Antibody Fv design against a Leptolyngbyaceae EF-hand domain-containing protein

The target is an EF-hand domain-containing protein from unclassified Leptolyngbyaceae, possibly a single domain of it: MLEEENLLQIIHRRLSADAQARLSYLRQRNEDGEITEMEHQELLNYVGRVEQQDVERTEALVRLAQVRGVELREFLENGEYL

The starting Fv, numbered sequentially along each chain (H: for heavy, L: for light; target residues have no prefix): VH: QVQLQESGPGLVAPSQSLSITCTVSGFSISSTRVNWVRQPPGKGLEWLGMISRLGRGYYNSALKSRLSISKDNSKSQVFLKMNSLHTDDTARYYCARQEHFSLRYWGQGTTVTVSS VL: DIVLTQSPASLSASVGETVTITCRASGNVLALLAWYQQKQGKSPQLLVYYASSLADGVPSRFSGSGSGTQYSLKINSLQPDDFGSYYCQHNYYTSTFGGGTKLEIK

All structures and binding outcomes here come from computation, and none from experiment.

Trial 1 makes H:L54I, and by the model the variant is much less likely to bind than the starting design. The CDR-H2 leucine lies against R27, V47, V50 and E51 on the target's helices; with isoleucine, no reliable complex is predicted. The two are equally large and nonpolar, so branching next to the backbone may be what fits poorly.

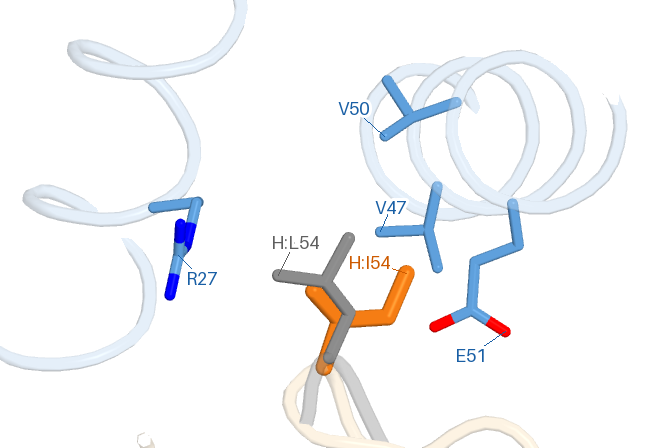
H:L54I overlaid on the earlier pose beside R27, V47, V50 and E51, with the old side chain gray, the new one orange and target residues blue. Dashes in these pictures mark polar contacts in a single prediction; the text counts only contacts that most of the models share.

Trial 2, L:Y92F in CDR-L3, is more likely to bind in the model and becomes the running best. The tyrosine rests on V55, T58 and E59 and hydrogen-bonds to the target backbone there. Phenylalanine keeps the packing without that bonding, suggesting that the ring is what matters and that the hydroxyl does not repay the cost of leaving water.

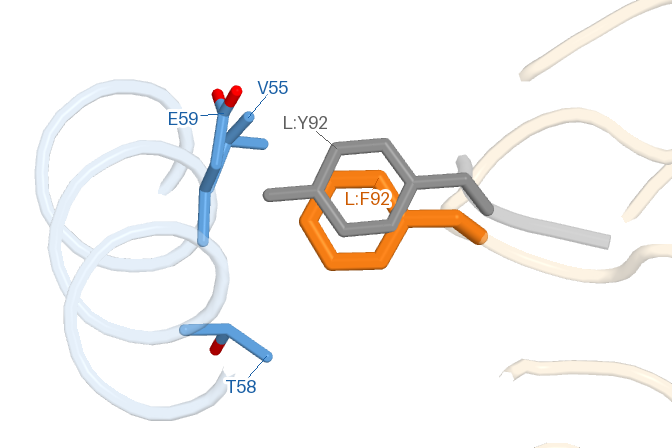
L:Y92F beside V55, T58 and E59.

Trial 3 combines H:L54V/H:F101Y/L:S53H, which the model finds far less likely to bind. Valine touches V47 and L82 instead of V47 and V50. In CDR-H3, H:Y101 leaves T58 for hydrogen bonds with D54 and E80, while L:H53 in CDR-L2 bonds to R73. The Fv settles differently, losing the H:R33 salt bridge to D54 and the H:S52 hydrogen bond to E51. The new polar contacts apparently do not compensate.

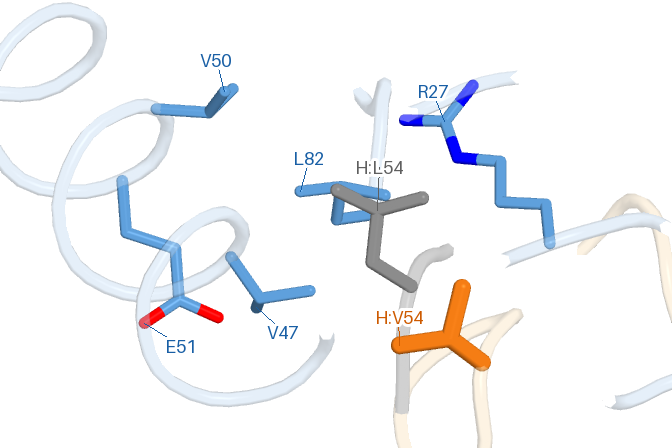
H:L54V with R27, V47, V50, E51 and L82.

Trial 4 introduces H:R56Y/L:L30T/L:Y93F. The result is more likely to bind, by the model, and all three mutations carry forward. H:Y56 extends the arginine's contact with E51 to V47, and the smaller L:T30 in CDR-L1 keeps V62 but lets go of R63. L:F93 gives up hydrogen bonds to D54 and T58 and lies against D54, V55 and T58, while H:F101 picks up L76. Better nonpolar coverage of the helices is a plausible reason, though no single mutation can be credited.

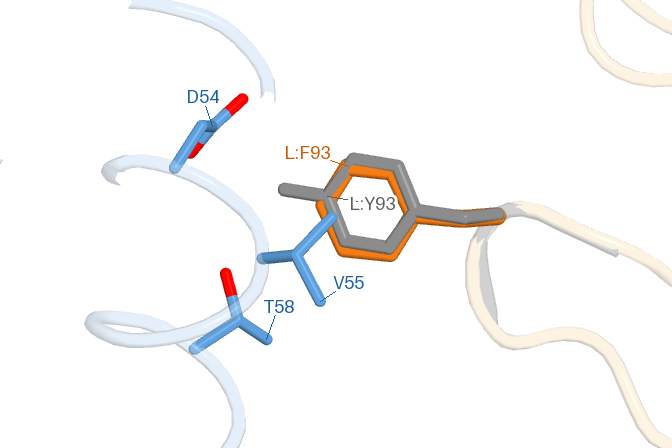
L:Y93F beside D54, V55 and T58.

With H:S52N/H:Y58G/H:F101S, trial 5 is predicted to be much less likely to bind than the running best. H:S52 and H:Y58 both hydrogen-bond to E51, and H:F101 covers T58 and L76. The variant has no dependable placement on the target, perhaps because it removes two rings and alters the hydrogen bonding around E51 all at once.

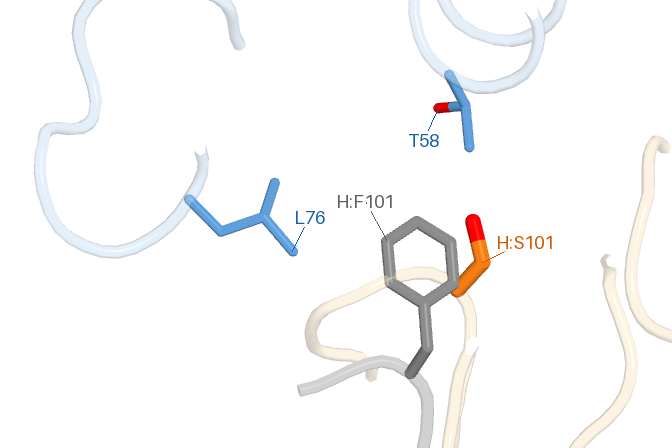
H:F101S with T58 and L76.

Trial 6 tests H:Y58H/L:L32D/L:F92H, and modelled binding becomes far less likely, with no trustworthy pose. Histidine is shorter than the tyrosine that reaches E51. Aspartate puts a charge where L:L32 meets the nonpolar L72, and L:H92 offers T58 and E59 a smaller, more polar ring. Any of these could contribute.

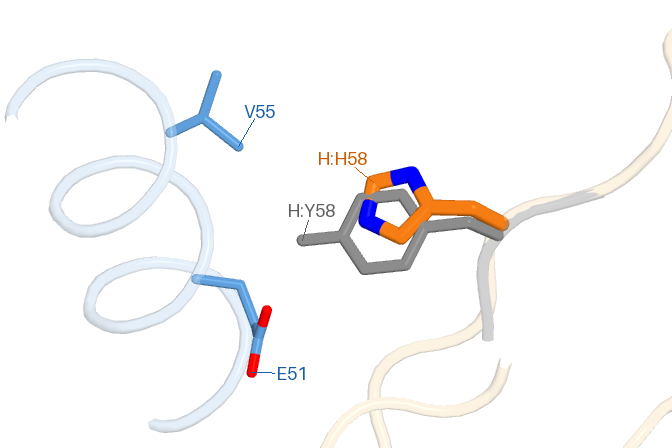
H:Y58H overlaid on the earlier pose, with E51 and V55.

Trial 7 is L:Y50N alone, which leaves the design much less likely to bind by the model. This CDR-L2 tyrosine spans L72, R73, L76 and E77 and hydrogen-bonds to E77. Asparagine reaches only R73, and H:H100 also loses its hold on E77. The large ring seems both to cover this helix and to support the neighboring CDR-H3 contact.

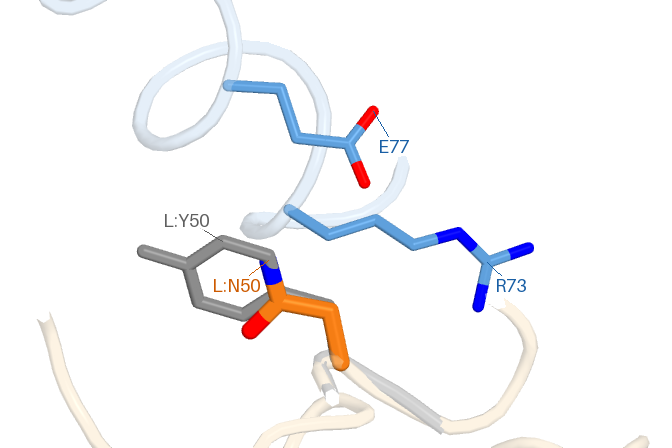
L:Y50N with R73 and E77, the old binder overlaid on the new pose.

In trial 8, L:F92Q makes binding far less likely in the model. Phenylalanine sits against T58 and E59, whereas the glutamine variant cannot be placed with confidence. A flexible amide is probably a poor substitute for a flat nonpolar face on this helix, which agrees with trial 2.

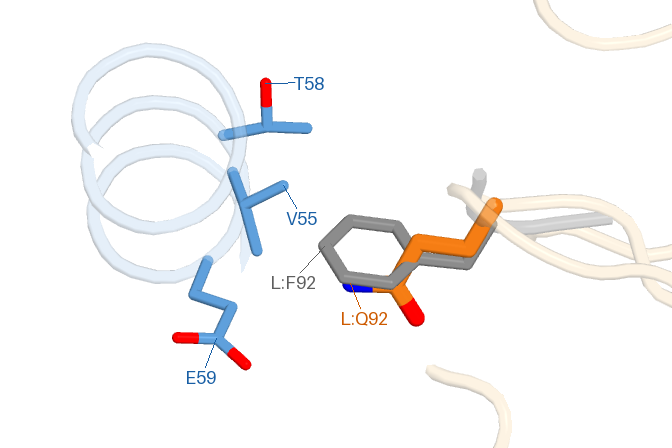
L:F92Q overlaid on the earlier pose, with V55, T58 and E59.

Trial 9 brings together H:L54S/H:Y56L/L:F92N and is much less likely to bind, according to the model. Serine drops V47 and V50 and only grazes R27, and H:L56 moves from V47 and E51 to R27. L:N92 hydrogen-bonds to T58 and the V55 backbone. The Fv repositions, gaining an H:R53 salt bridge to E80 but breaking the links from H:S52 and H:Y58 to E51 and from H:R33 to D54. New polar contacts again seem a poor trade for the original fit.

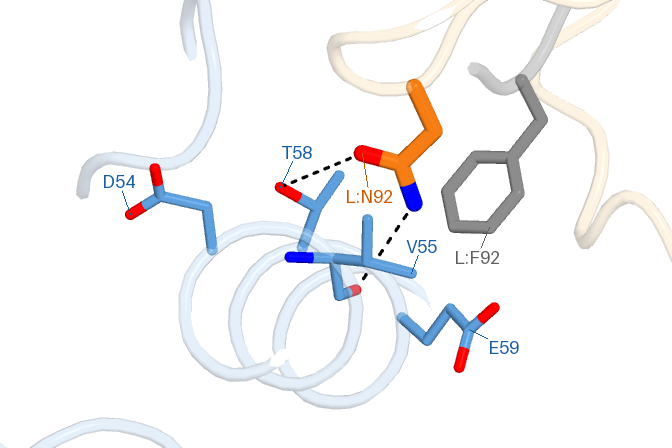
L:F92N with D54, V55, T58 and E59.

Trial 10 makes H:L54R/H:H100Y/L:N91V; the model rates it more likely to bind, and it becomes the running best. H:R54 retains V50 and forms salt bridges with E51 and D54, although it comes near the positive R27 and the H:R33 bridge to D54 disappears. H:Y100 leans on E77 without the histidine's hydrogen bond, and L:91 has no lasting target contact before or after. Arginine's long stem and charged tip plausibly suit this partly nonpolar, partly acidic patch, but its share of the gain is not isolated.

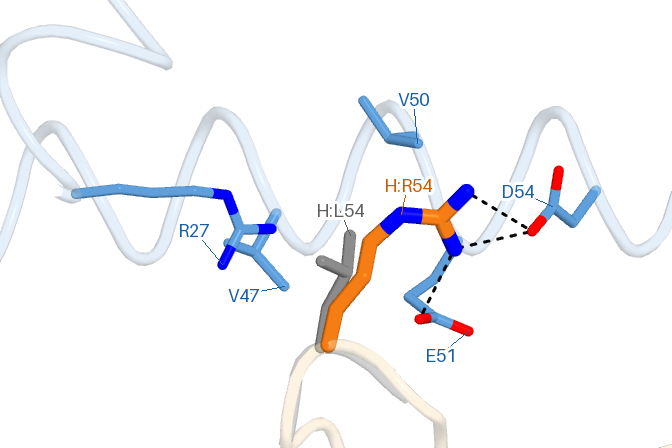
H:L54R with R27, V47, V50, E51 and D54.

Trial 11, H:R54L/L:Y49G/L:S52D, is about as likely to bind by the model, so the running best stands. Leucine trades the salt bridges for its earlier packing with R27, V47 and V50. Glycine removes the framework tyrosine's hydrogen bond and packing with R73, and L:D52 brings a negative charge near E71 where serine had no stable contact. Unless the effects offset one another, neither H:R54 nor L:Y49 appears essential.

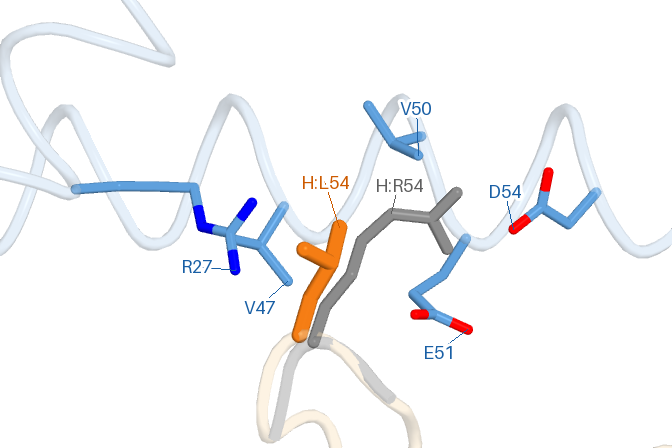
H:R54L with R27, V47, V50, E51 and D54.

Under H:Y100W/L:Y50R/L:F92D in trial 12, predicted binding is far less likely and no credible complex emerges. Tryptophan adds bulk where H:Y100 meets E77. Arginine replaces the ring over L72 and L76 and could repel R73, while aspartate could repel E59. The loss of rings at L:50 and L:92 fits trials 7 and 8, leaving the tryptophan's own effect unknown.

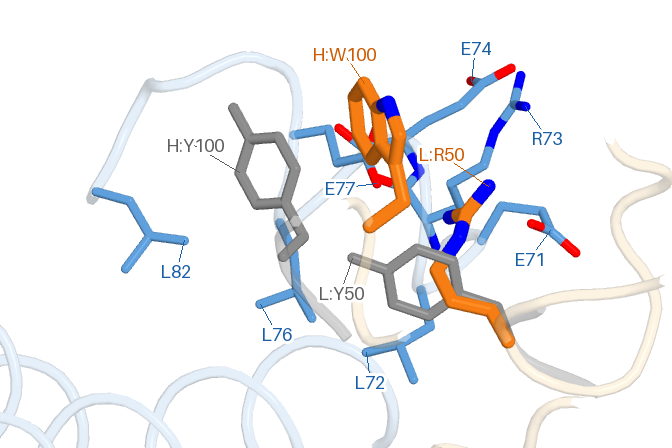
L:Y50R and H:Y100W overlaid on the earlier pose, with E71, L72, R73, E74, L76, E77 and L82.

Trial 13 applies H:R54W/H:Y58A/L:Y50F, and the model considers the variant much less likely to bind, giving it no dependable pose. Tryptophan cannot form arginine's salt bridges, alanine removes the ring and hydroxyl that meet E51, and L:F50 lacks the hydroxyl available to E77. With all three changed together, it remains open whether L:50 needs tyrosine or simply an aromatic ring.

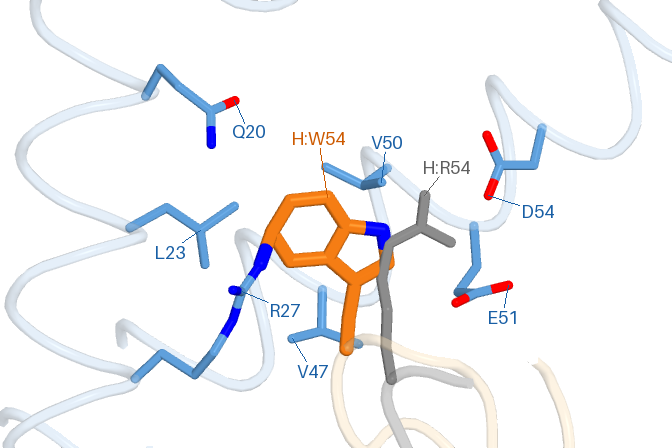
H:R54W with Q20, L23, R27, V47, V50, E51 and D54.

Trial 14 makes H:S52I/H:R54D/L:S53R. This design is far less likely to bind in the model, and its position on the target is unresolved. Isoleucine takes away the serine hydroxyl that bonds to E51, aspartate reverses the charge facing E51 and D54, and arginine replaces a serine that just brushes R73. Charge repulsion at either site is a reasonable suspect.

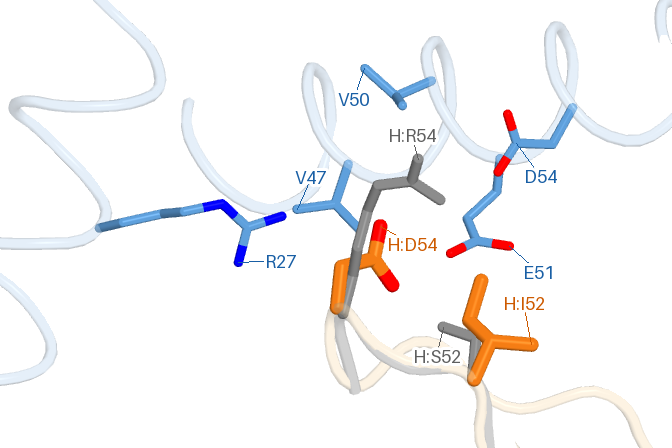
H:R54D and H:S52I overlaid on the earlier pose, with R27, V47, V50, E51 and D54.

For trial 15, H:R53K leaves the modelled likelihood of binding about the same and is not carried forward. This CDR-H2 arginine bridges to D54 in the starting design, but has no persistent target contact in the running best. Nor does lysine, so a swap that preserves the charge presumably has little to disturb.

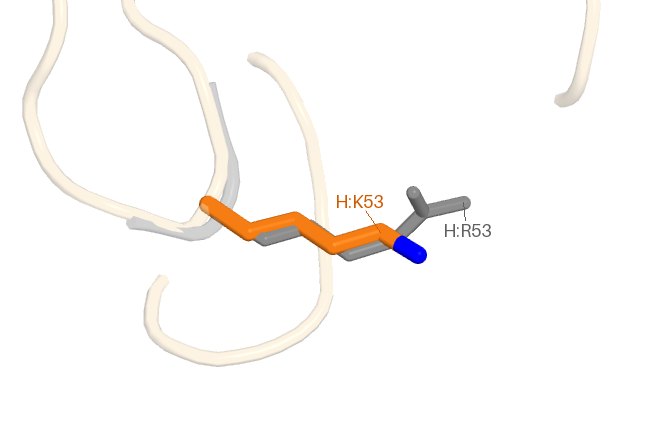
H:R53K, with no target residue near enough to be drawn.

Trial 16 combines L:Y49E/L:S53R/L:F93N and is much less likely to bind, by the model. Glutamate loses the tyrosine's contact with R73 and forms no salt bridge in its place, while L:R53 presses a positive charge against R73. L:N93 keeps only V55 from the patch of D54, V55 and T58. L:Y50 also slips off L72 and L76, and L:F92 off V55, suggesting that the light chain's packing loosens beyond the mutated sites.

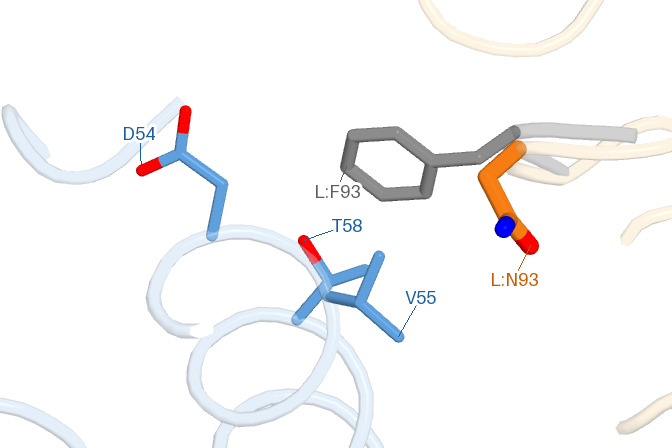
L:F93N with D54, V55 and T58.

Trial 17 tries L:L32V/L:Y49N/L:S53Y, for which the model finds binding far less likely and offers no reliable structure. Valine shortens a leucine that lightly touches V62 and L72, asparagine replaces the ring against R73, and tyrosine adds bulk near R73. The old contacts explain little, since those of L:L32 and L:S53 are marginal and trial 11 tolerates the loss of L:Y49.

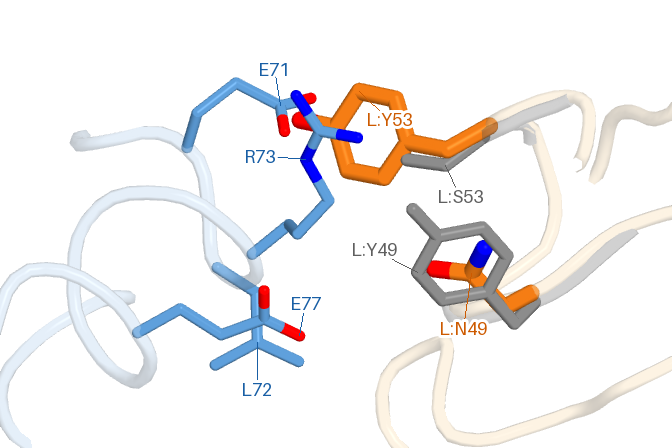
L:S53Y and L:Y49N overlaid on the earlier pose, with E71, L72, R73 and E77.

In trial 18, H:Y100K/L:T30F/L:F93V is predicted to be much less likely to bind, and the pose is uncertain. Lysine could in principle pair with E77, but gives up the ring resting there. Phenylalanine may crowd V62 where threonine fits, and valine offers less surface to D54, V55 and T58. Their separate effects cannot be told apart.

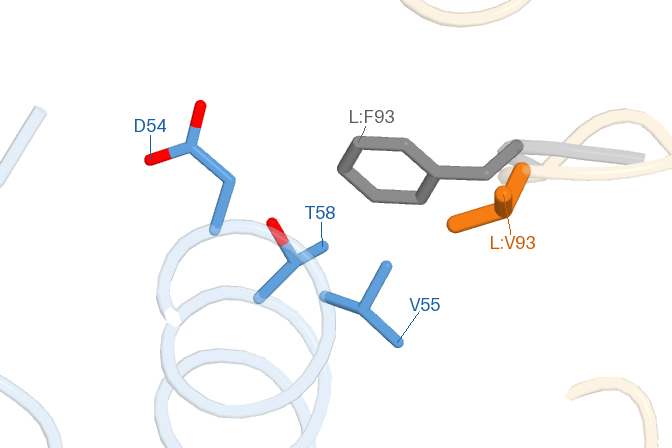
L:F93V overlaid on the earlier pose, with D54, V55 and T58.

The best design overall comes from trial 10 and carries H:L54R/H:R56Y/H:H100Y/L:L30T/L:N91V/L:Y92F/L:Y93F. By the model it is far more likely to bind than the starting design, and its interface is predicted with confidence.

Its sequence is: VH: QVQLQESGPGLVAPSQSLSITCTVSGFSISSTRVNWVRQPPGKGLEWLGMISRRGYGYYNSALKSRLSISKDNSKSQVFLKMNSLHTDDTARYYCARQEYFSLRYWGQGTTVTVSS VL: DIVLTQSPASLSASVGETVTITCRASGNVTALLAWYQQKQGKSPQLLVYYASSLADGVPSRFSGSGSGTQYSLKINSLQPDDFGSYYCQHVFFTSTFGGGTKLEIK

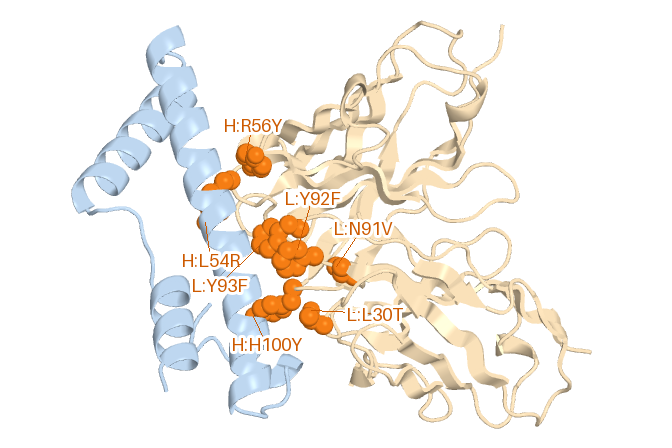
The whole final complex, with the target pale blue, the binder pale orange and side chains that differ from the start as orange spheres.

The predictions favor aromatic rings laid along this target's helices. The clearest evidence, from single mutations, is for phenylalanine at L:92 against V55, T58 and E59, and for tyrosine at L:50 across L72, R73, L76 and E77. The favored design also has L:F93 over D54, V55 and T58, H:F101 on T58 and L76, H:Y56 over V47, G48 and E51, H:Y100 on E77 and a small L:T30 at V62, though these are tested only in combination.

Around E51, the predictions favor keeping the hydroxyls of H:S52 and H:Y58. H:54 accepts arginine, which reaches E51 and D54, or leucine, which covers V47 and V50. H:53 takes lysine as readily as arginine, and the contact of L:Y49 with R73 may be dispensable.

The changes to avoid, by the model, are isoleucine at H:54 and polar amides in place of the rings at L:50 and L:92. Combinations that shrink L:F93, put an acid beside E51, D54 or E59, or add arginine beside R73 also fare poorly. Extra hydrogen bonds are not favored when they come at the cost of packing or move the Fv away from its hold on E51.